The binder covers a stretch of β-sheet on a DUF3240 domain-containing protein from a Spirochaetaceae bacterium. This surface consists of an exposed, glycine-rich edge strand, the loops near it, and a sheet face where aliphatic and aromatic side chains lie among charged ones.

Target sequence: MDVTRTEIIANRALEEDIIERLREHGVPPLYTKVPAVHGAGSSGERHGDHVWPEENVLFLFYTDGAVARTIVDVVRSIKRQYPDTGVKLYQYQVDAIVL

Starting binder, a 94-residue miniprotein: GIDKKKVEEVVKEVIKGSPDPKDLKKLAVEFFKKFKDLGFDEVFIGPLDPEKNIFLLLVPNFNDDFPIKALEITFQVTKDGDVKDIEILIFKNN

The binder's first strand pairs with the target's edge, from His38 to Ser42, and its second helix lies alongside. Its other strands reach across the sheet toward the target's Tyr90 and Tyr92. Each step makes a mutation in the template, the best binder so far. However plausible they seem, all structures and binding effects here are computed, not measured.

## Step 1: Asp41Glu

With Asp41Glu, predicted binding holds steady against the template. This first-strand residue forms a backbone hydrogen bond with the target's Ser42. Glutamate keeps the charge and the bond, which does not involve the lengthened side chain.

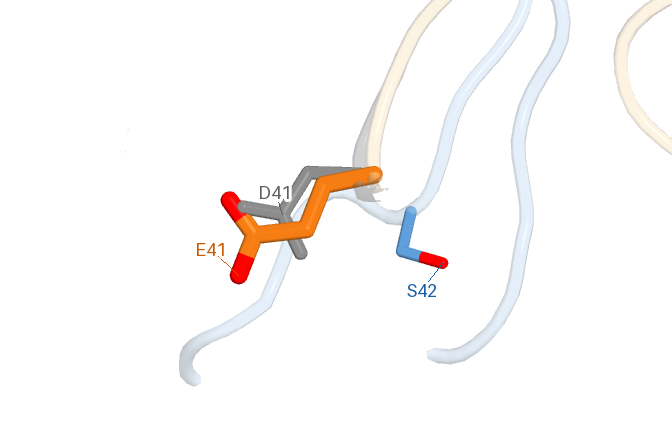
Asp41Glu beside the target's Ser42, with the old side chain in gray, the new one in orange and the target in blue. The close-ups each come from a single predicted structure, whose polar contacts are dashed; only those that persist from model to model count as bonds in the text.

## Step 2: Phe44Leu

Introducing Phe44Leu is predicted to lower binding. Phenylalanine, on the first strand, rests against the target's Ile9, Val37 and Gly39, whereas leucine trades Gly39 for Trp52. The binder's Glu42 also loses its hydrogen bond to Trp52 and its packing against the target's Lys88, although the binder's Phe62 gains contact with the target's Ser43. The branched side chain may unsettle its surroundings, and the template keeps phenylalanine.

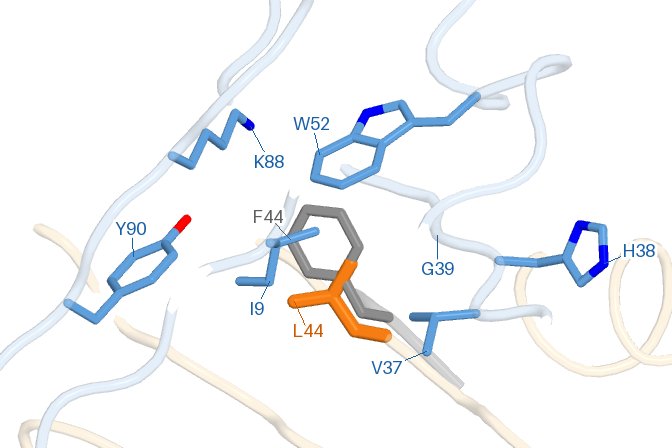
Phe44Leu among the target's Ile9, Val37, Gly39, Trp52 and Lys88.

## Step 3: Lys25Arg

If Lys25Arg is built into the binder, the target is expected to find it an unchanged partner. Lysine, on the second helix, lies against the target's Val51. Arginine keeps that contact and the positive charge and also reaches the target's His38, but the extra reach appears to be worth little.

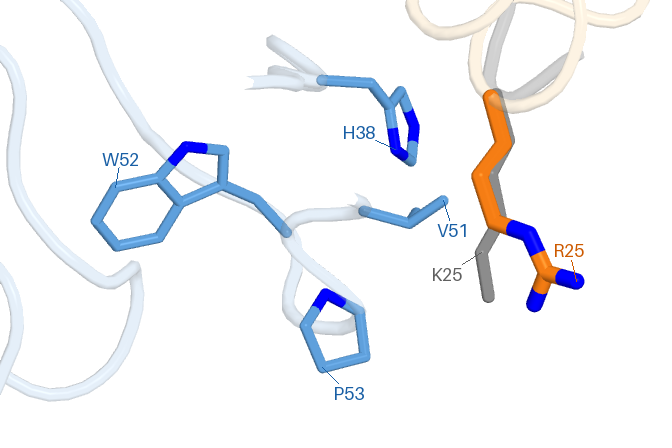
Lys25Arg with the target's His38, Val51, Trp52 and Pro53.

## Step 4: Lys36Leu

Lys36Leu leaves modelled binding about level with the template. Lysine at this second-helix position makes no lasting contact, and leucine only grazes the target's Ser42. A hydrophobic side chain probably finds too little surface to bury here.

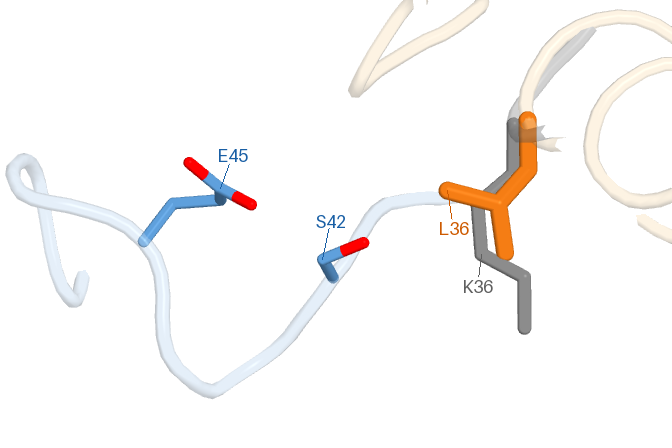
Lys36Leu near the target's Ser42 and Glu45.

## Step 5: Lys36Phe

Introducing Lys36Phe is expected to leave binding intact. The aromatic ring, like the lysine it replaces, finds no stable partner on the target. Taken with the leucine result, this suggests that the position lies outside the working interface.

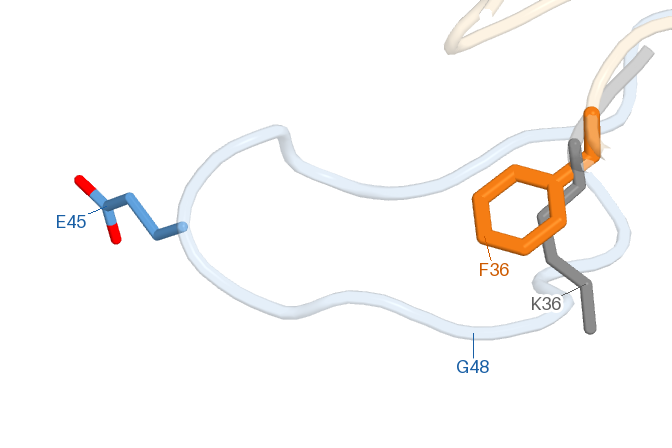
Lys36Phe with the target's Glu45 and Gly48.

## Step 6: Thr74Ile

A binder carrying Thr74Ile is predicted to be an equally good partner. Both residues are β-branched and suit the third strand, and neither engages the target. Exchanging a hydroxyl for more hydrocarbon therefore adds nothing to the interface.

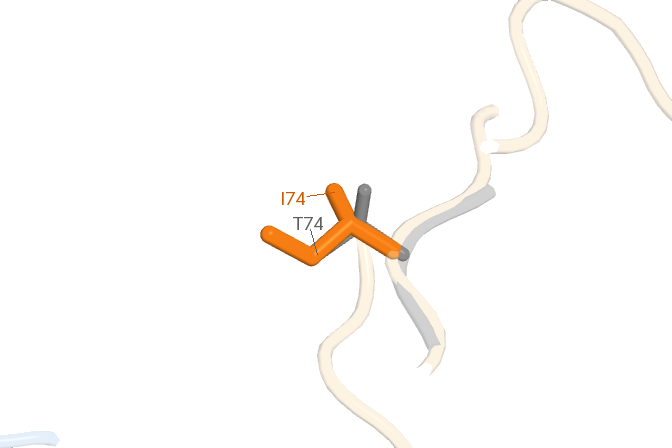
Thr74Ile, with no target residue close enough to be drawn.

## Step 7: Phe44Ala

With Phe44Ala, computed binding holds steady. Alanine gives up the ring's contacts with the target's Ile9, Val37 and Gly39 and touches Trp52 instead, while the binder's Glu42 again loses its hydrogen bond to Trp52.

Neither lost bulk nor that broken bond can alone explain the leucine result, since alanine shares both. Leucine's shape may be awkward where a methyl group fits easily, but the contacts do not settle the matter.

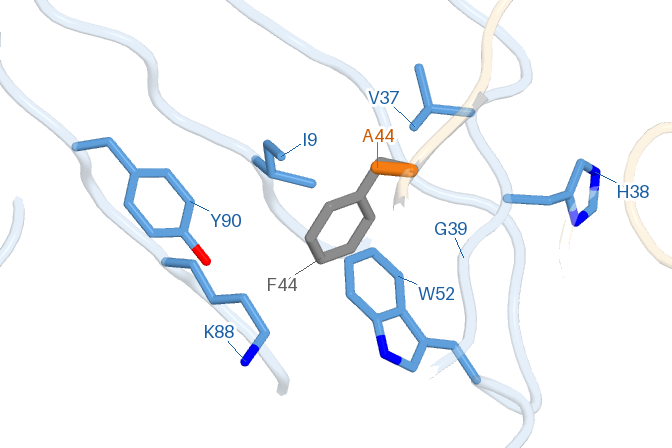
Phe44Ala among the target's Ile9, Val37, Gly39 and Trp52.

## Step 8: Pro47Lys

Introducing Pro47Lys is predicted to leave binding much as it is. Proline, on the first strand, sits against Ala36 in a target loop. Lysine merely brushes the target's Val34, and the binder's Lys25 slips off the target's Val51. Both lost contacts seem to be peripheral.

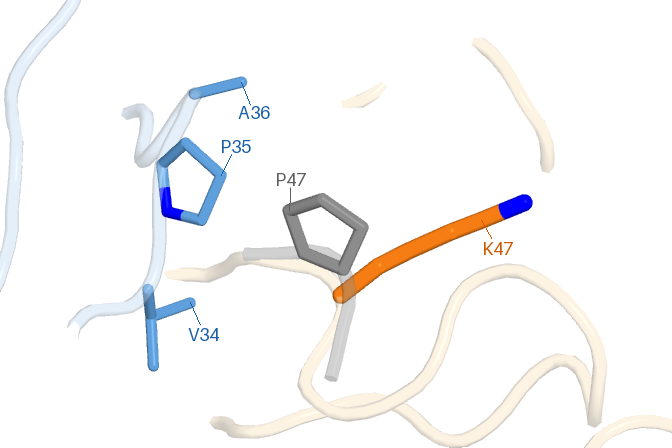
Pro47Lys beside the target's Val34, Pro35 and Ala36.

## Step 9: Val43Ala

Given Val43Ala, the target is expected to hold the binder about as tightly as before. This first-strand residue is hydrogen-bonded to the target's Ala40, backbone to backbone. Alanine preserves the bond, so the pairing apparently does not depend on valine's branches.

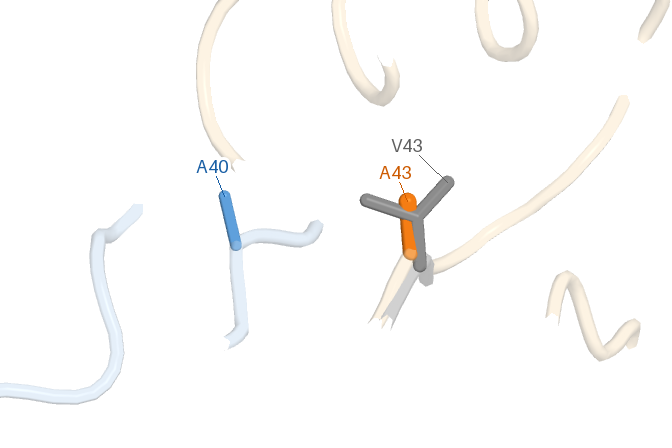
Val43Ala opposite the target's Ala40.

## Step 10: Ala70Gly

With Ala70Gly, predicted binding improves over the template. Alanine, on the third strand, presses against the target's Tyr92, which glycine scarcely reaches. Elsewhere, the binder's Phe44 gains contact with the target's Tyr90.

Removing a methyl group, or freeing the backbone, may let the two sheets settle together more comfortably, though this is an inference and the local contact itself diminishes. Gly70 is carried forward in the new template.

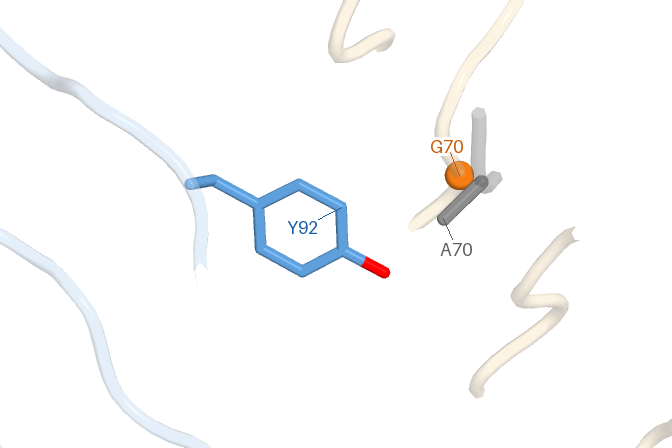
Ala70Gly facing the target's Tyr92.

## Step 11: Phe32Gly

Introducing Phe32Gly leaves computed binding intact. In the template, this second-helix ring covers the target's Ala40, Gly41 and Asp49, and glycine loses that whole patch. The binder's Lys25 moves from the target's Val51 to His38, its Lys36 meets the target's Ser42, and its Phe44 leaves the target's Tyr90. The new contacts may offset the losses, but they do not clearly explain why so large a truncation is tolerated.

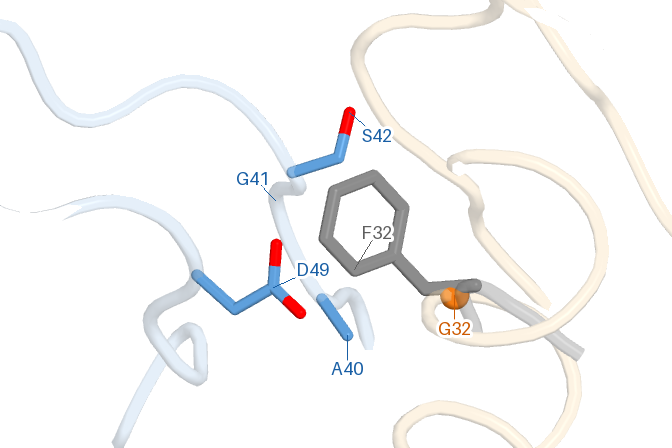
Phe32Gly with the target's Ala40, Gly41, Ser42 and Asp49.

## Step 12: Glu42Asp

With Glu42Asp in place, the binder is predicted to be neither a tighter nor a looser partner. The first-strand glutamate lies against the target's Gly41 and Lys88, forms a salt bridge with that lysine, and hydrogen-bonds to Trp52 and Tyr90. The shorter aspartate retains the Gly41 contact, the salt bridge and the Tyr90 bond. The Trp52 bond and the packing on Lys88 appear dispensable.

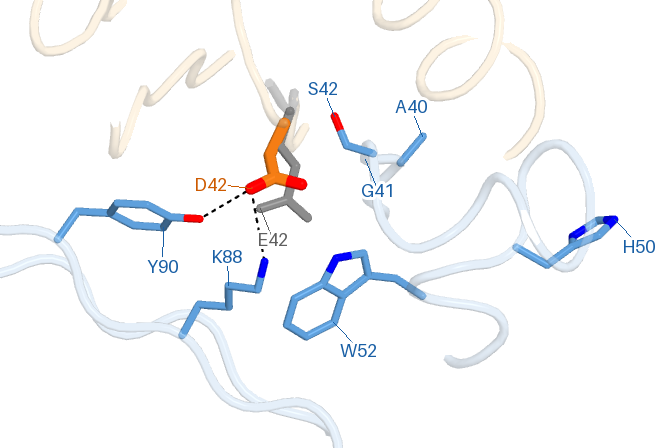
Glu42Asp among the target's Gly41, Trp52, Lys88 and Tyr90.

## Step 13: Glu42Ser

Glu42Ser keeps modelled binding level with the template. Serine gives up the salt bridge and hydrogen bonds, making only glancing contact with the target's Ala40, Gly41 and Tyr90, and the binder's Ala28 loses touch with the target's His38. The acid's polar network thus seems to yield little net gain, perhaps because it barely repays the cost of stripping water from charged groups.

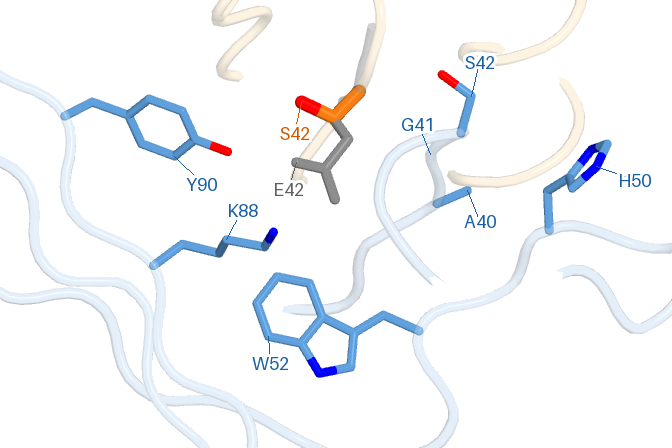
Glu42Ser near the target's Ala40, Gly41, Lys88 and Tyr90.

## Step 14: Leu24Ala

Introducing Leu24Ala is expected to preserve binding. Leucine, on the second helix, leans on the target's His38, while alanine hardly touches it. The binder's Lys25 now lies against the histidine and may make up for the missing hydrocarbon.

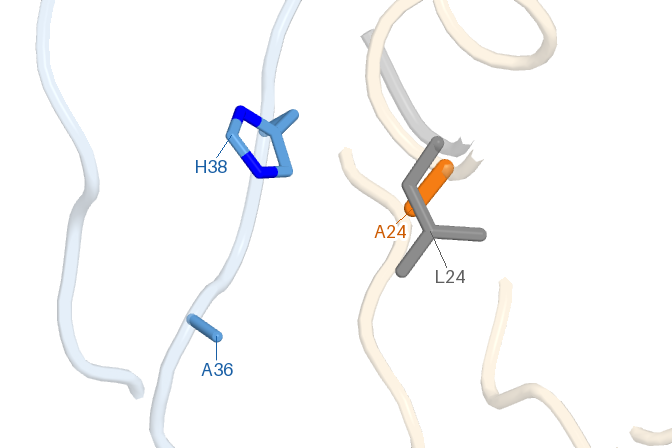
Leu24Ala beside the target's Ala36 and His38.

## Step 15: Ile45Val

If the binder carries Ile45Val, the target is predicted to find it an unchanged partner. Valine is a carbon smaller but just as suited to the first strand, and it keeps the backbone hydrogen bond to the target's His38. The main chain again appears to do the work.

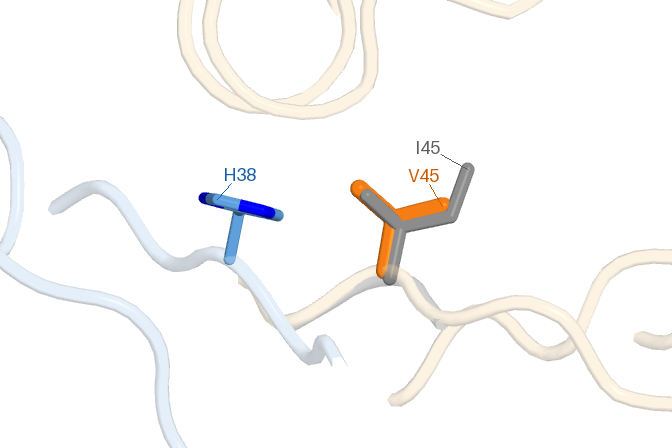
Ile45Val opposite the target's His38.

## Step 16: Pro60Lys

With Pro60Lys, predicted binding improves over the template. Proline, on the second strand, simply rests on the target's Tyr90. Lysine keeps that contact and adds a salt bridge to the target's Glu7 and a hydrogen bond to Tyr92. The binder's Lys25 also gains contact with the target's His38.

Lysine probably suits this site because its hydrocarbon stem can lie along an aromatic ring while its charged tip reaches polar partners. It may also offset the like charges of the target's Glu7 and the binder's Glu72, which lie close together in the starting complex. Lys60 joins the template.

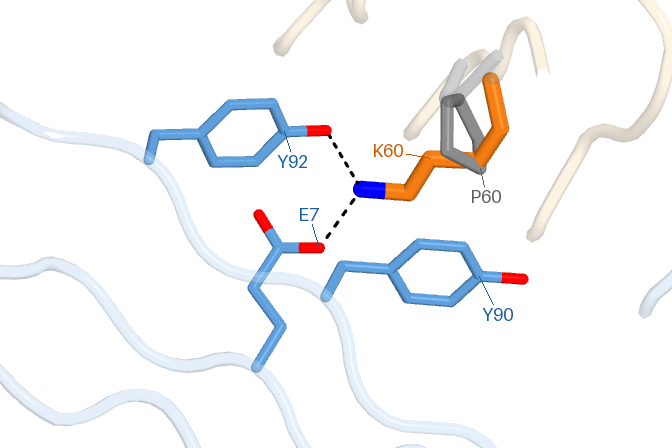
Pro60Lys with the target's Glu7, Tyr90 and Tyr92.

## What the target asks of a binder

The best design combines Ala70Gly and Pro60Lys. It is predicted to bind far better than the starting binder, with a confidently modelled interface.

Final sequence: GIDKKKVEEVVKEVIKGSPDPKDLKKLAVEFFKKFKDLGFDEVFIGPLDPEKNIFLLLVKNFNDDFPIKGLEITFQVTKDGDVKDIEILIFKNN

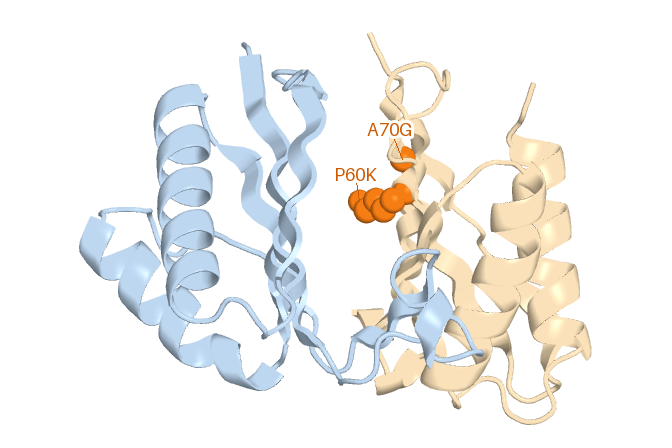
The final complex, with the target in pale blue, the binder in pale orange and the side chains that differ from the start as orange spheres.

The predictions favor a binder that pairs with the target's edge strand through the backbone of positions 41, 43 and 45, each of which tolerates a modest change of side chain. Both predicted gains arise on the sheet face, around the target's Glu7, Tyr90 and Tyr92. There the models prefer a long, positively charged side chain at binder position 60 and glycine over alanine at position 70.

Other contacts frame this patch, though no mutation tests them. The binder's Leu58 meets the target's own Leu58, and its Phe62 lies on the target's Tyr90. Its Lys69 bonds to the backbone of the target's Gln91, its Glu72 pairs with the target's Arg5, and its Phe91 covers the target's Arg5, Tyr92 and Val94.

At binder position 44, over the target's Ile9 and Val37, the predictions accept phenylalanine or alanine and argue against leucine. They offer no reward for added hydrophobicity at positions 36 and 74, and they tolerate smaller residues at 24, 32 and 42, taken one at a time. Not every contact, then, needs filling out: the models favor an intact strand pairing together with a close, charge-matched fit around the target's tyrosines.